The target is an N-acetyltransferase with this sequence: MRIQTHRLYLRPVISSDADDLFKIYGDPATNTFNPAGPYPSIDHAKTVLNSWLDHWQTQGFGNWAISLLAEPGKIIGFGGLRIRSYGDLVVNNLGYRFSTEAWGKGLATEFASRAIKFGFEESKLTEISAVVRQNHLASQKVLEKTGLRFIKKIHDVEDAPPSLLYSIKMHEWLSDSR

The starting binder is a 66-residue minibinder: MTQEELLAAVEARLREDDEAFFAVRRGIKEELRAGKVDLDRLNDDERMILVIEVFDEAYPGELARQ

Co-folded model of the target and the binder:
Amino acid sequence: MRIQTHRLYLRPVISSDADDLFKIYGDPATNTFNPAGPYPSIDHAKTVLNSWLDHWQTQGFGNWAISLLAEPGKIIGFGGLRIRSYGDLVVNNLGYRFSTEAWGKGLATEFASRAIKFGFEESKLTEISAVVRQNHLASQKVLEKTGLRFIKKIHDVEDAPPSLLYSIKMHEWLSDSR
Amino acid sequence: MTQEELLAAVEARLREDDEAFFAVRRGIKEELRAGKVDLDRLNDDERMILVIEVFDEAYPGELARQ
Repeated sequence: MRIQTHRLYLRPVISSDADDLFKIYGDPATNTFNPAGPYPSIDHAKTVLNSWLDHWQTQGFGNWAISLLAEPGKIIGFGGLRIRSYGDLVVNNLGYRFSTEAWGKGLATEFASRAIKFGFEESKLTEISAVVRQNHLASQKVLEKTGLRFIKKIHDVEDAPPSLLYSIKMHEWLSDSR
Repeated sequence: MTQEELLAAVEARLREDDEAFFAVRRGIKEELRAGKVDLDRLNDDERMILVIEVFDEAYPGELARQ
């Protein structure tokens, strides 16, 4: 379950990650495209973290705490795969968020590629999806670079414009040039 | 069986067996390395067919029992 890339160390989240989760997800700068806004409190972060722990326990895959290999004790982001529902649509959802100091270095793409590989190779998922805001062009480019393709618009947030559903299936990933 | 049903059978087999999963992955990479396919030029149906055919090469006869 612990995995790495060229520059990243990924370990499953643990209960002591709540402070780092709140620091990153509670930062207004990492919520520019998030209609829900920053996490309002450490208690909210603990609640989310508990759901991520339960997901690992029940599904055998989930969210990782992300650090640089050079600094494995310093968490710079969180992300992974999680079962999510959008109305009648149930997906294996790829999501991630990095602290602002980690931006602009290709780390999101590097993480996403490794998480997708884990999902297909280790978890044997048949499809991986992601949901992104229409105005979040950088995130859309990350998904495209990792092989996900636009599928359709979905209404995932009340009183907000529809989001974009991206997806990649196992056979598409197996037959990808990467 | 339809192409979609064949693919579902292949994928079910790959979920059950790591050796089968990596045999198919290796077979596709060998097709690319040998210049037998250009993956950037394949449409979705052709990608499904490639996966099915590489599986059938690795496990002859298994799909016929579906």

The site centres on two helical stretches of the target, Phe120 to Glu121 and Met170 to Ser175. Around them lie Arg149 on a strand and the loop residues Lys124, Thr126, Asp176 and Ser177. The binder meets this surface with three helices and a loop. Every structure and binding effect here comes from computation, not experiment.

Problem: What do E31Y and L32A in the binder's second helix, with D40E in its loop, do to the starting design?

Solution: They are predicted to boost binding greatly, and this design becomes the current lead. Position 31 has no lasting target contact either way, and Ala32 gives up a faint touch on the target's Ser177. Glu40 only grazes Ser177, where Asp40 makes a hydrogen bond, and the binder's Asp44 loses its bond to His171. These contacts do not explain the gain.

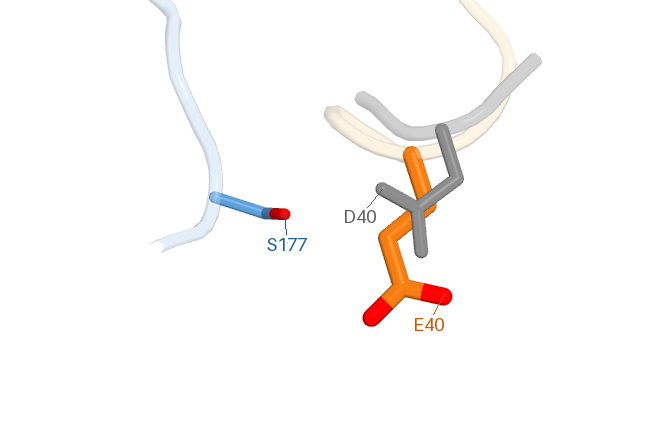
D40E beside the target's Ser177, with the old side chain gray, the new one orange and target residues blue. Throughout, dashed lines are the polar contacts of just the one model drawn; some don't hold up in repeat predictions, and the text doesn't count them.

Problem: How does the current lead respond to L7H, R15S and L39Y?

Solution: Predicted binding weakens sharply, and the binder cannot be placed reliably. In the current lead, Leu7 rests on the target's His171 and Leu39 on Ser175 and Ser177. Arg15 lies along Lys124 and Thr126, hydrogen bonding to the Lys124 backbone. Disturbing three separate supports at once may be too much.

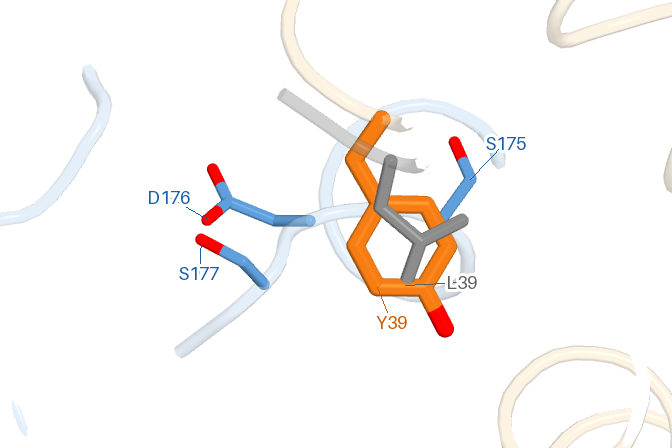
L39Y with the target's Ser175, Asp176 and Ser177.

Problem: What follows from F21L in the second helix and R47Q in the third?

Solution: The design is a far poorer predicted binder. The binder's Phe21 spans the target's Phe120, Glu121, Lys124, Met170 and Leu174, whereas the smaller leucine reaches only Glu121 and Lys124. Gln47 keeps a hydrogen bond to Ser175 and meets Glu172, but lacks arginine's bond to the Ser175 backbone. Lost nonpolar coverage and looser anchoring could both contribute.

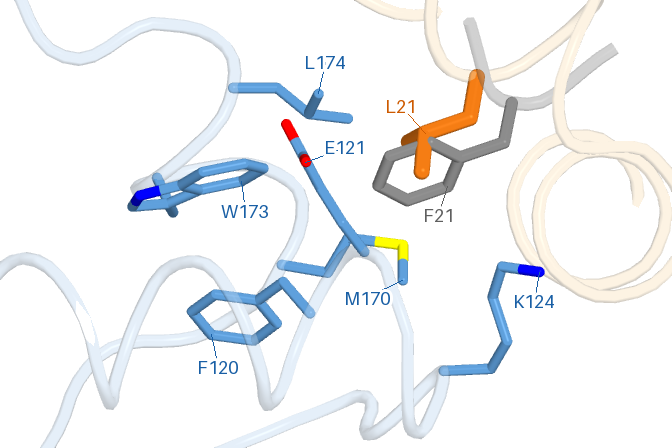
F21L among the target's Phe120, Glu121, Lys124, Met170, Trp173 and Leu174.

Problem: Suppose the current lead takes L14A, I28Y and V51L. What happens?

Solution: The replacements are predicted to diminish binding severely, leaving no trustworthy model of the complex. Leu14 in the first helix skims the target's Lys124, Met170 and Leu174, while Ile28 sits against Leu174 and Val51 against His171. Shrinking one side chain and enlarging two may spoil the fit.

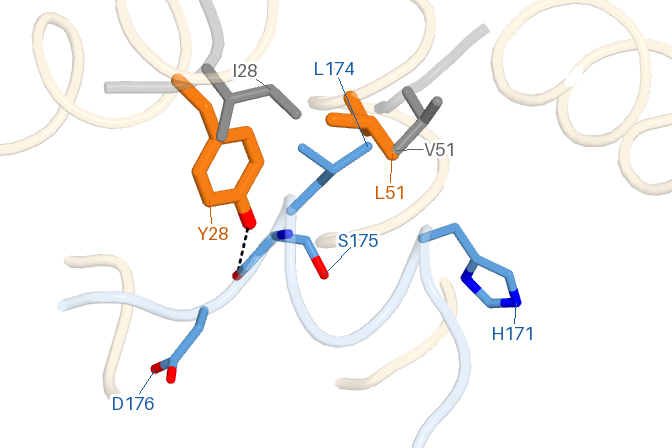
I28Y and V51L near the target's His171, Leu174, Ser175 and Asp176.

Problem: What is the effect of pairing R15S with F21Y?

Solution: The pair is predicted to weaken binding. Ser15 keeps the hydrogen bond to the target's Lys124 backbone but is too short to lie along Lys124 and Thr126. Tyr21 preserves the ring's contacts and adds a hydrogen bond to Trp173, while the binder's Phe22 leaves Glu121. The lost packing may outweigh the new bond.

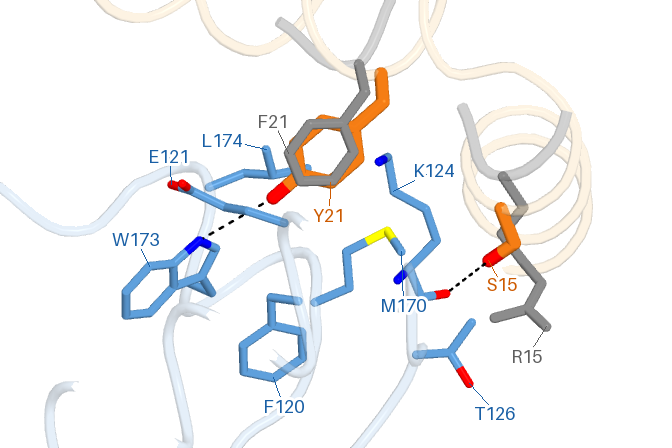
F21Y and R15S with target residues including Lys124, Thr126 and Trp173.

Problem: How does the first helix take E11D and L14P?

Solution: This is a much poorer predicted binder, and its placement is uncertain. Glu11 in the current lead lies against the target's Met170 and hydrogen bonds to the His171 backbone, which the shorter aspartate may not reach. Proline lacks a backbone amide hydrogen and could distort the helix.

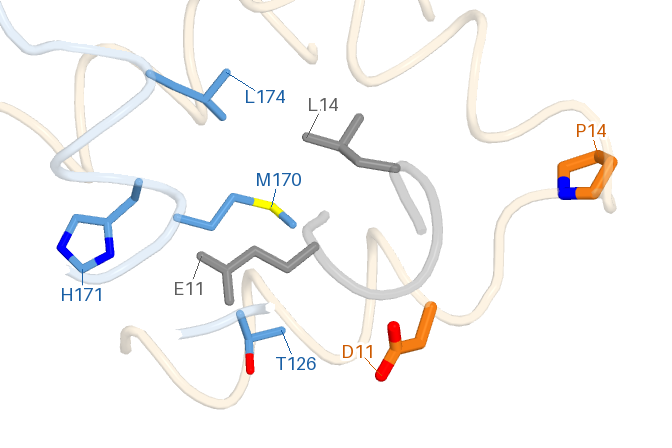
E11D and L14P, laid onto the earlier design's pose, near the target's Thr126, Met170, His171 and Leu174.

Problem: What comes of R15L, D18P and M48Q, one in each helix?

Solution: Together they diminish predicted binding. Leu15 touches the target's Lys124, Thr126 and Met170 but drops the backbone hydrogen bond. Pro18 cannot form Asp18's salt bridge to Lys124, and the binder's Phe21 also loses contact with that lysine. Gln48 stays against His171, as methionine does, so the looser hold on Lys124 is a plausible cause.

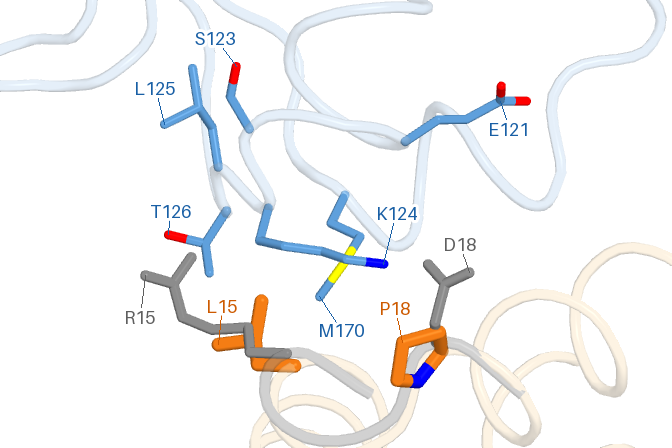
R15L and D18P around the target's Lys124, with neighbours including Thr126 and Met170.

Problem: What if F21Y is combined with F22H?

Solution: The result is a poorer predicted binder. Tyr21 keeps its packing and hydrogen bonds to the target's Trp173 and the Phe120 backbone, while His22 only brushes Glu121, on which Phe22 rests. The binder's Arg25 and Asp44 gain hydrogen bonds too, so extra bonds are no guarantee. Both Tyr21 designs loosen position 22, leaving the tyrosine's own effect unresolved.

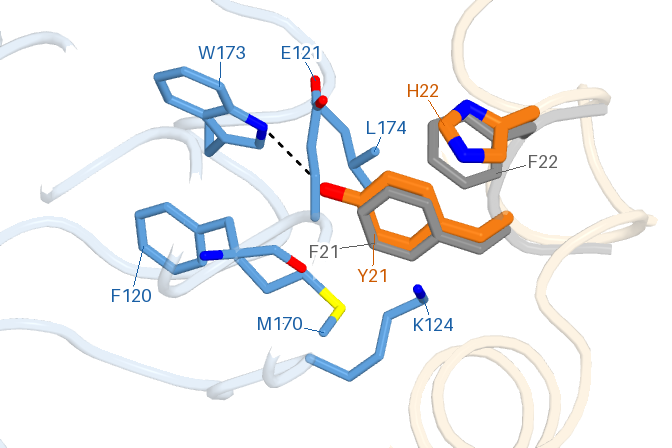
F21Y and F22H by target residues including Phe120, Glu121 and Trp173.

Problem: Where do L7A, L39I and D44V leave the design?

Solution: Predicted binding is greatly diminished. The small Ala7 loses the target's His171, and Ile39 trades Ser175 for Asp176 while keeping Ser177. Val44 removes a negative charge near Glu172, but also turns a salt bridge with Arg149 into simple packing. Any relief from repulsion seems too small to cover the losses.

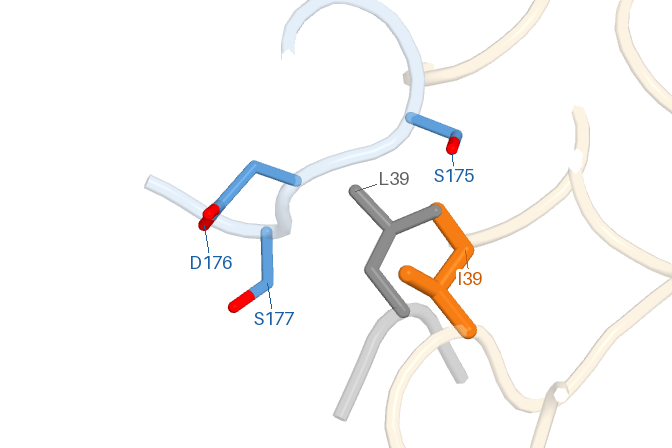
L39I alongside the target's Ser175, Asp176 and Ser177.

Problem: How does F21L fare alongside M48Q?

Solution: This combination is predicted to weaken binding. Leu21 retains only the target's Glu121, while Gln48 maintains contact with His171. Both Leu21 designs withdraw from Phe120, Met170 and Leu174, which suggests that this patch needs a broad ring, although leucine is never tried alone.

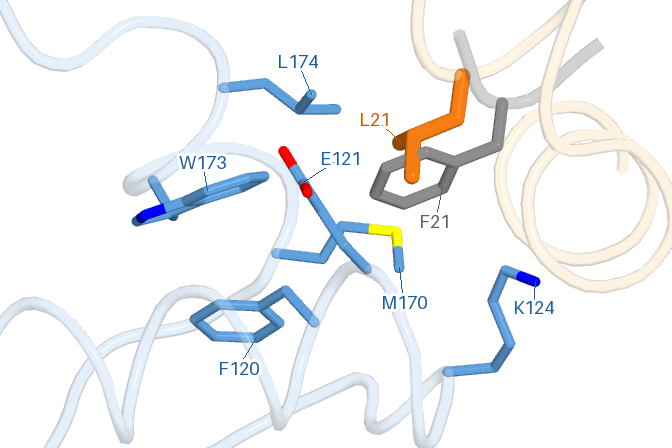
F21L facing the target's Phe120, Glu121, Lys124, Met170, Trp173 and Leu174.

Problem: What do E16R in the first helix and I49G in the third bring?

Solution: They are predicted to strengthen binding, and the design becomes the current lead, carrying both forward. Neither position holds a persistent target contact before or after, so direct contacts offer no explanation. The charge reversal or the removed side chain might act through the binder's own structure.

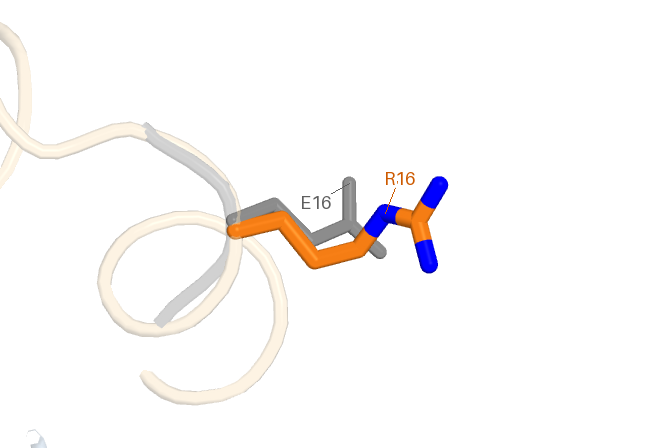
E16R, with no target residue close enough to be drawn.

Problem: How does the new current lead respond to L7R, F21H and D44Y?

Solution: Binding is predicted to weaken greatly, and no dependable arrangement emerges. Arginine puts a charge where Leu7 meets the target's His171, and tyrosine adds bulk near Glu172. Histidine is smaller and more polar than Phe21, whose contacts here include Trp173, and may suit that largely nonpolar patch poorly.

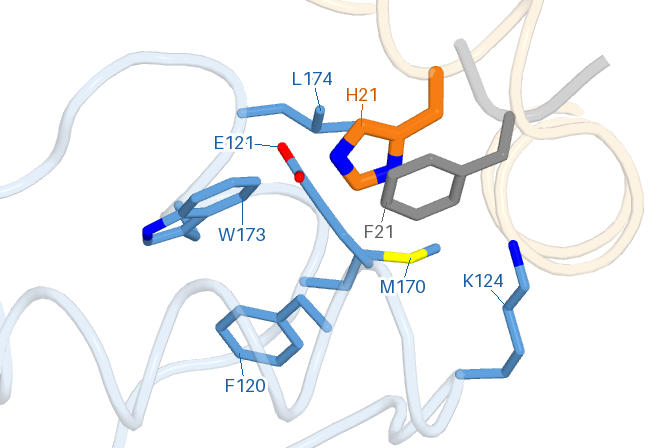
F21H amid the target's Phe120, Glu121, Lys124, Met170, Trp173 and Leu174.

Problem: What happens with L7I, E11I and L39F?

Solution: They make a poorer predicted binder. Ile7 still meets the target's His171, and Phe39 still covers Ser175 and Ser177. Ile11 lies against Met170 and His171 but cannot supply glutamate's hydrogen bond to the His171 backbone, and the binder's Phe21 slips off Trp173. Nonpolar contact may not make up for that bond.

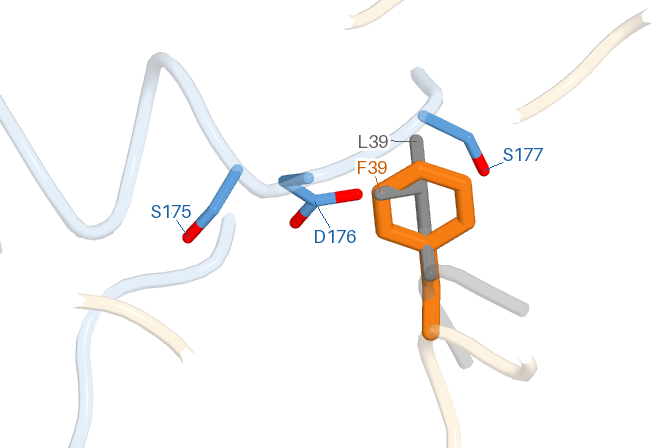
L39F next to the target's Ser175, Asp176 and Ser177.

Problem: What do D18E, F21R and L50M do together?

Solution: They are predicted to diminish binding drastically, and the binder's position becomes unclear. Glu18 keeps the charge that pairs with the target's Lys124 but lengthens the side chain, and Leu50 has only a marginal contact with Ser175 to lose. Arg21 is the likeliest suspect, since it brings a positive charge to a hydrophobic patch beside Lys124.

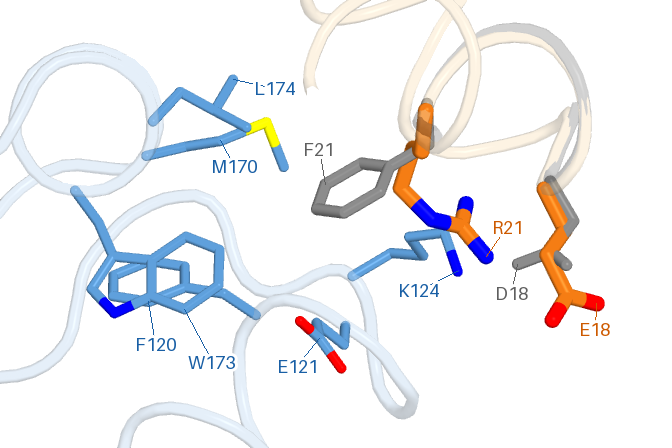
F21R and D18E, laid onto the earlier design's pose, with target residues including Phe120, Lys124 and Leu174.

Problem: What is the effect of F22L with L50I?

Solution: Predicted binding weakens. Leu22 has no stable target contact, whereas Phe22 leans on Glu121. Ile50 grazes the target's Ser175 just as leucine does, so the missing ring is the more likely cause.

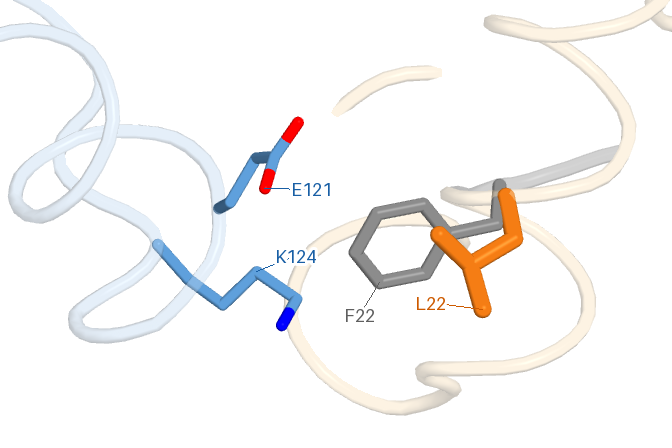
F22L near the target's Glu121 and Lys124.

Problem: How does a design with D18G, L39I and V51E compare?

Solution: It is a far poorer predicted binder, with no credible placement on the target. Glycine removes the side chain that pairs with Lys124 and may loosen the second helix. Isoleucine reshapes the loop residue lying on Ser175 and Ser177, and glutamate introduces a charge where Val51 sits against His171. Any of these could contribute.

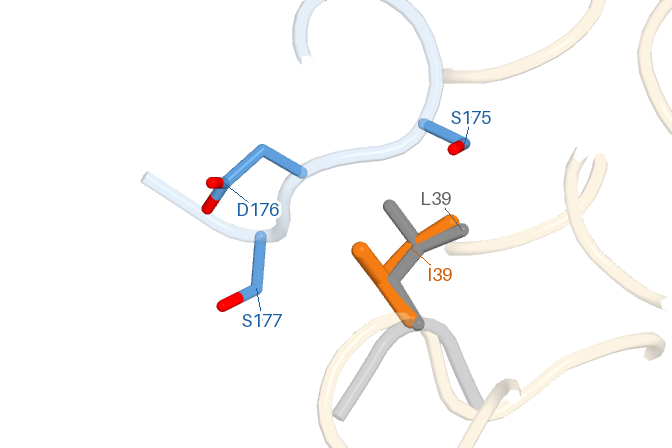
L39I, laid onto the earlier design's pose, by the target's Ser175, Asp176 and Ser177.

The best design overall carries E16R, E31Y, L32A, D40E and I49G, and is a far better predicted binder than the start, with a confidently modelled interface. Its sequence is: MTQEELLAAVEARLRRDDEAFFAVRRGIKEYARAGKVDLERLNDDERMGLVIEVFDEAYPGELARQ

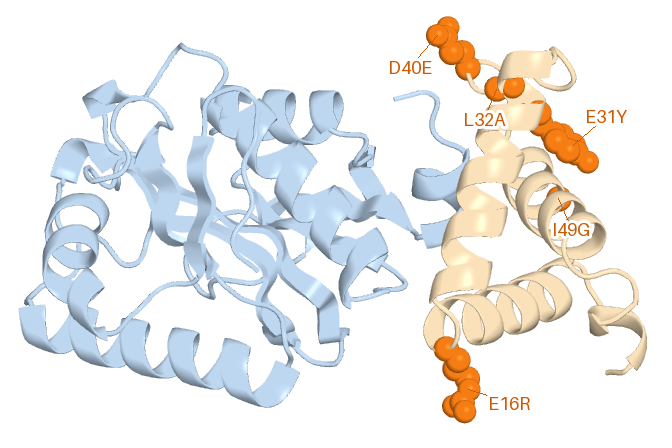
The whole final complex, with the target pale blue, the binder pale orange and side chains that differ from the start as orange spheres.

What does this target want? Since replacements always come in groups, each preference is an inference. The predictions favor phenylalanine at binder position 21, covering the patch formed by the target's Phe120, Met170, Trp173 and Leu174, with Phe22 alongside on Glu121. They favor holding Lys124 with both a negative charge, from Asp18, and a long hydrogen bond donor, Arg15. Glu11 and Arg47 supply polar groups that reach the backbones of His171 and Ser175. Aliphatic side chains complete the fit: Leu7, Met48 and Val51 on His171, Ile28 on Leu174, and Leu39 on Ser175 and Ser177.

The predictions argue against smaller or more polar residues at 21 and 22, proline in the contacting helices, new charges at nonpolar contacts, and loss of the Lys124 salt bridge. Both predicted gains keep these anchoring residues and change positions at the edge of the interface or away from it.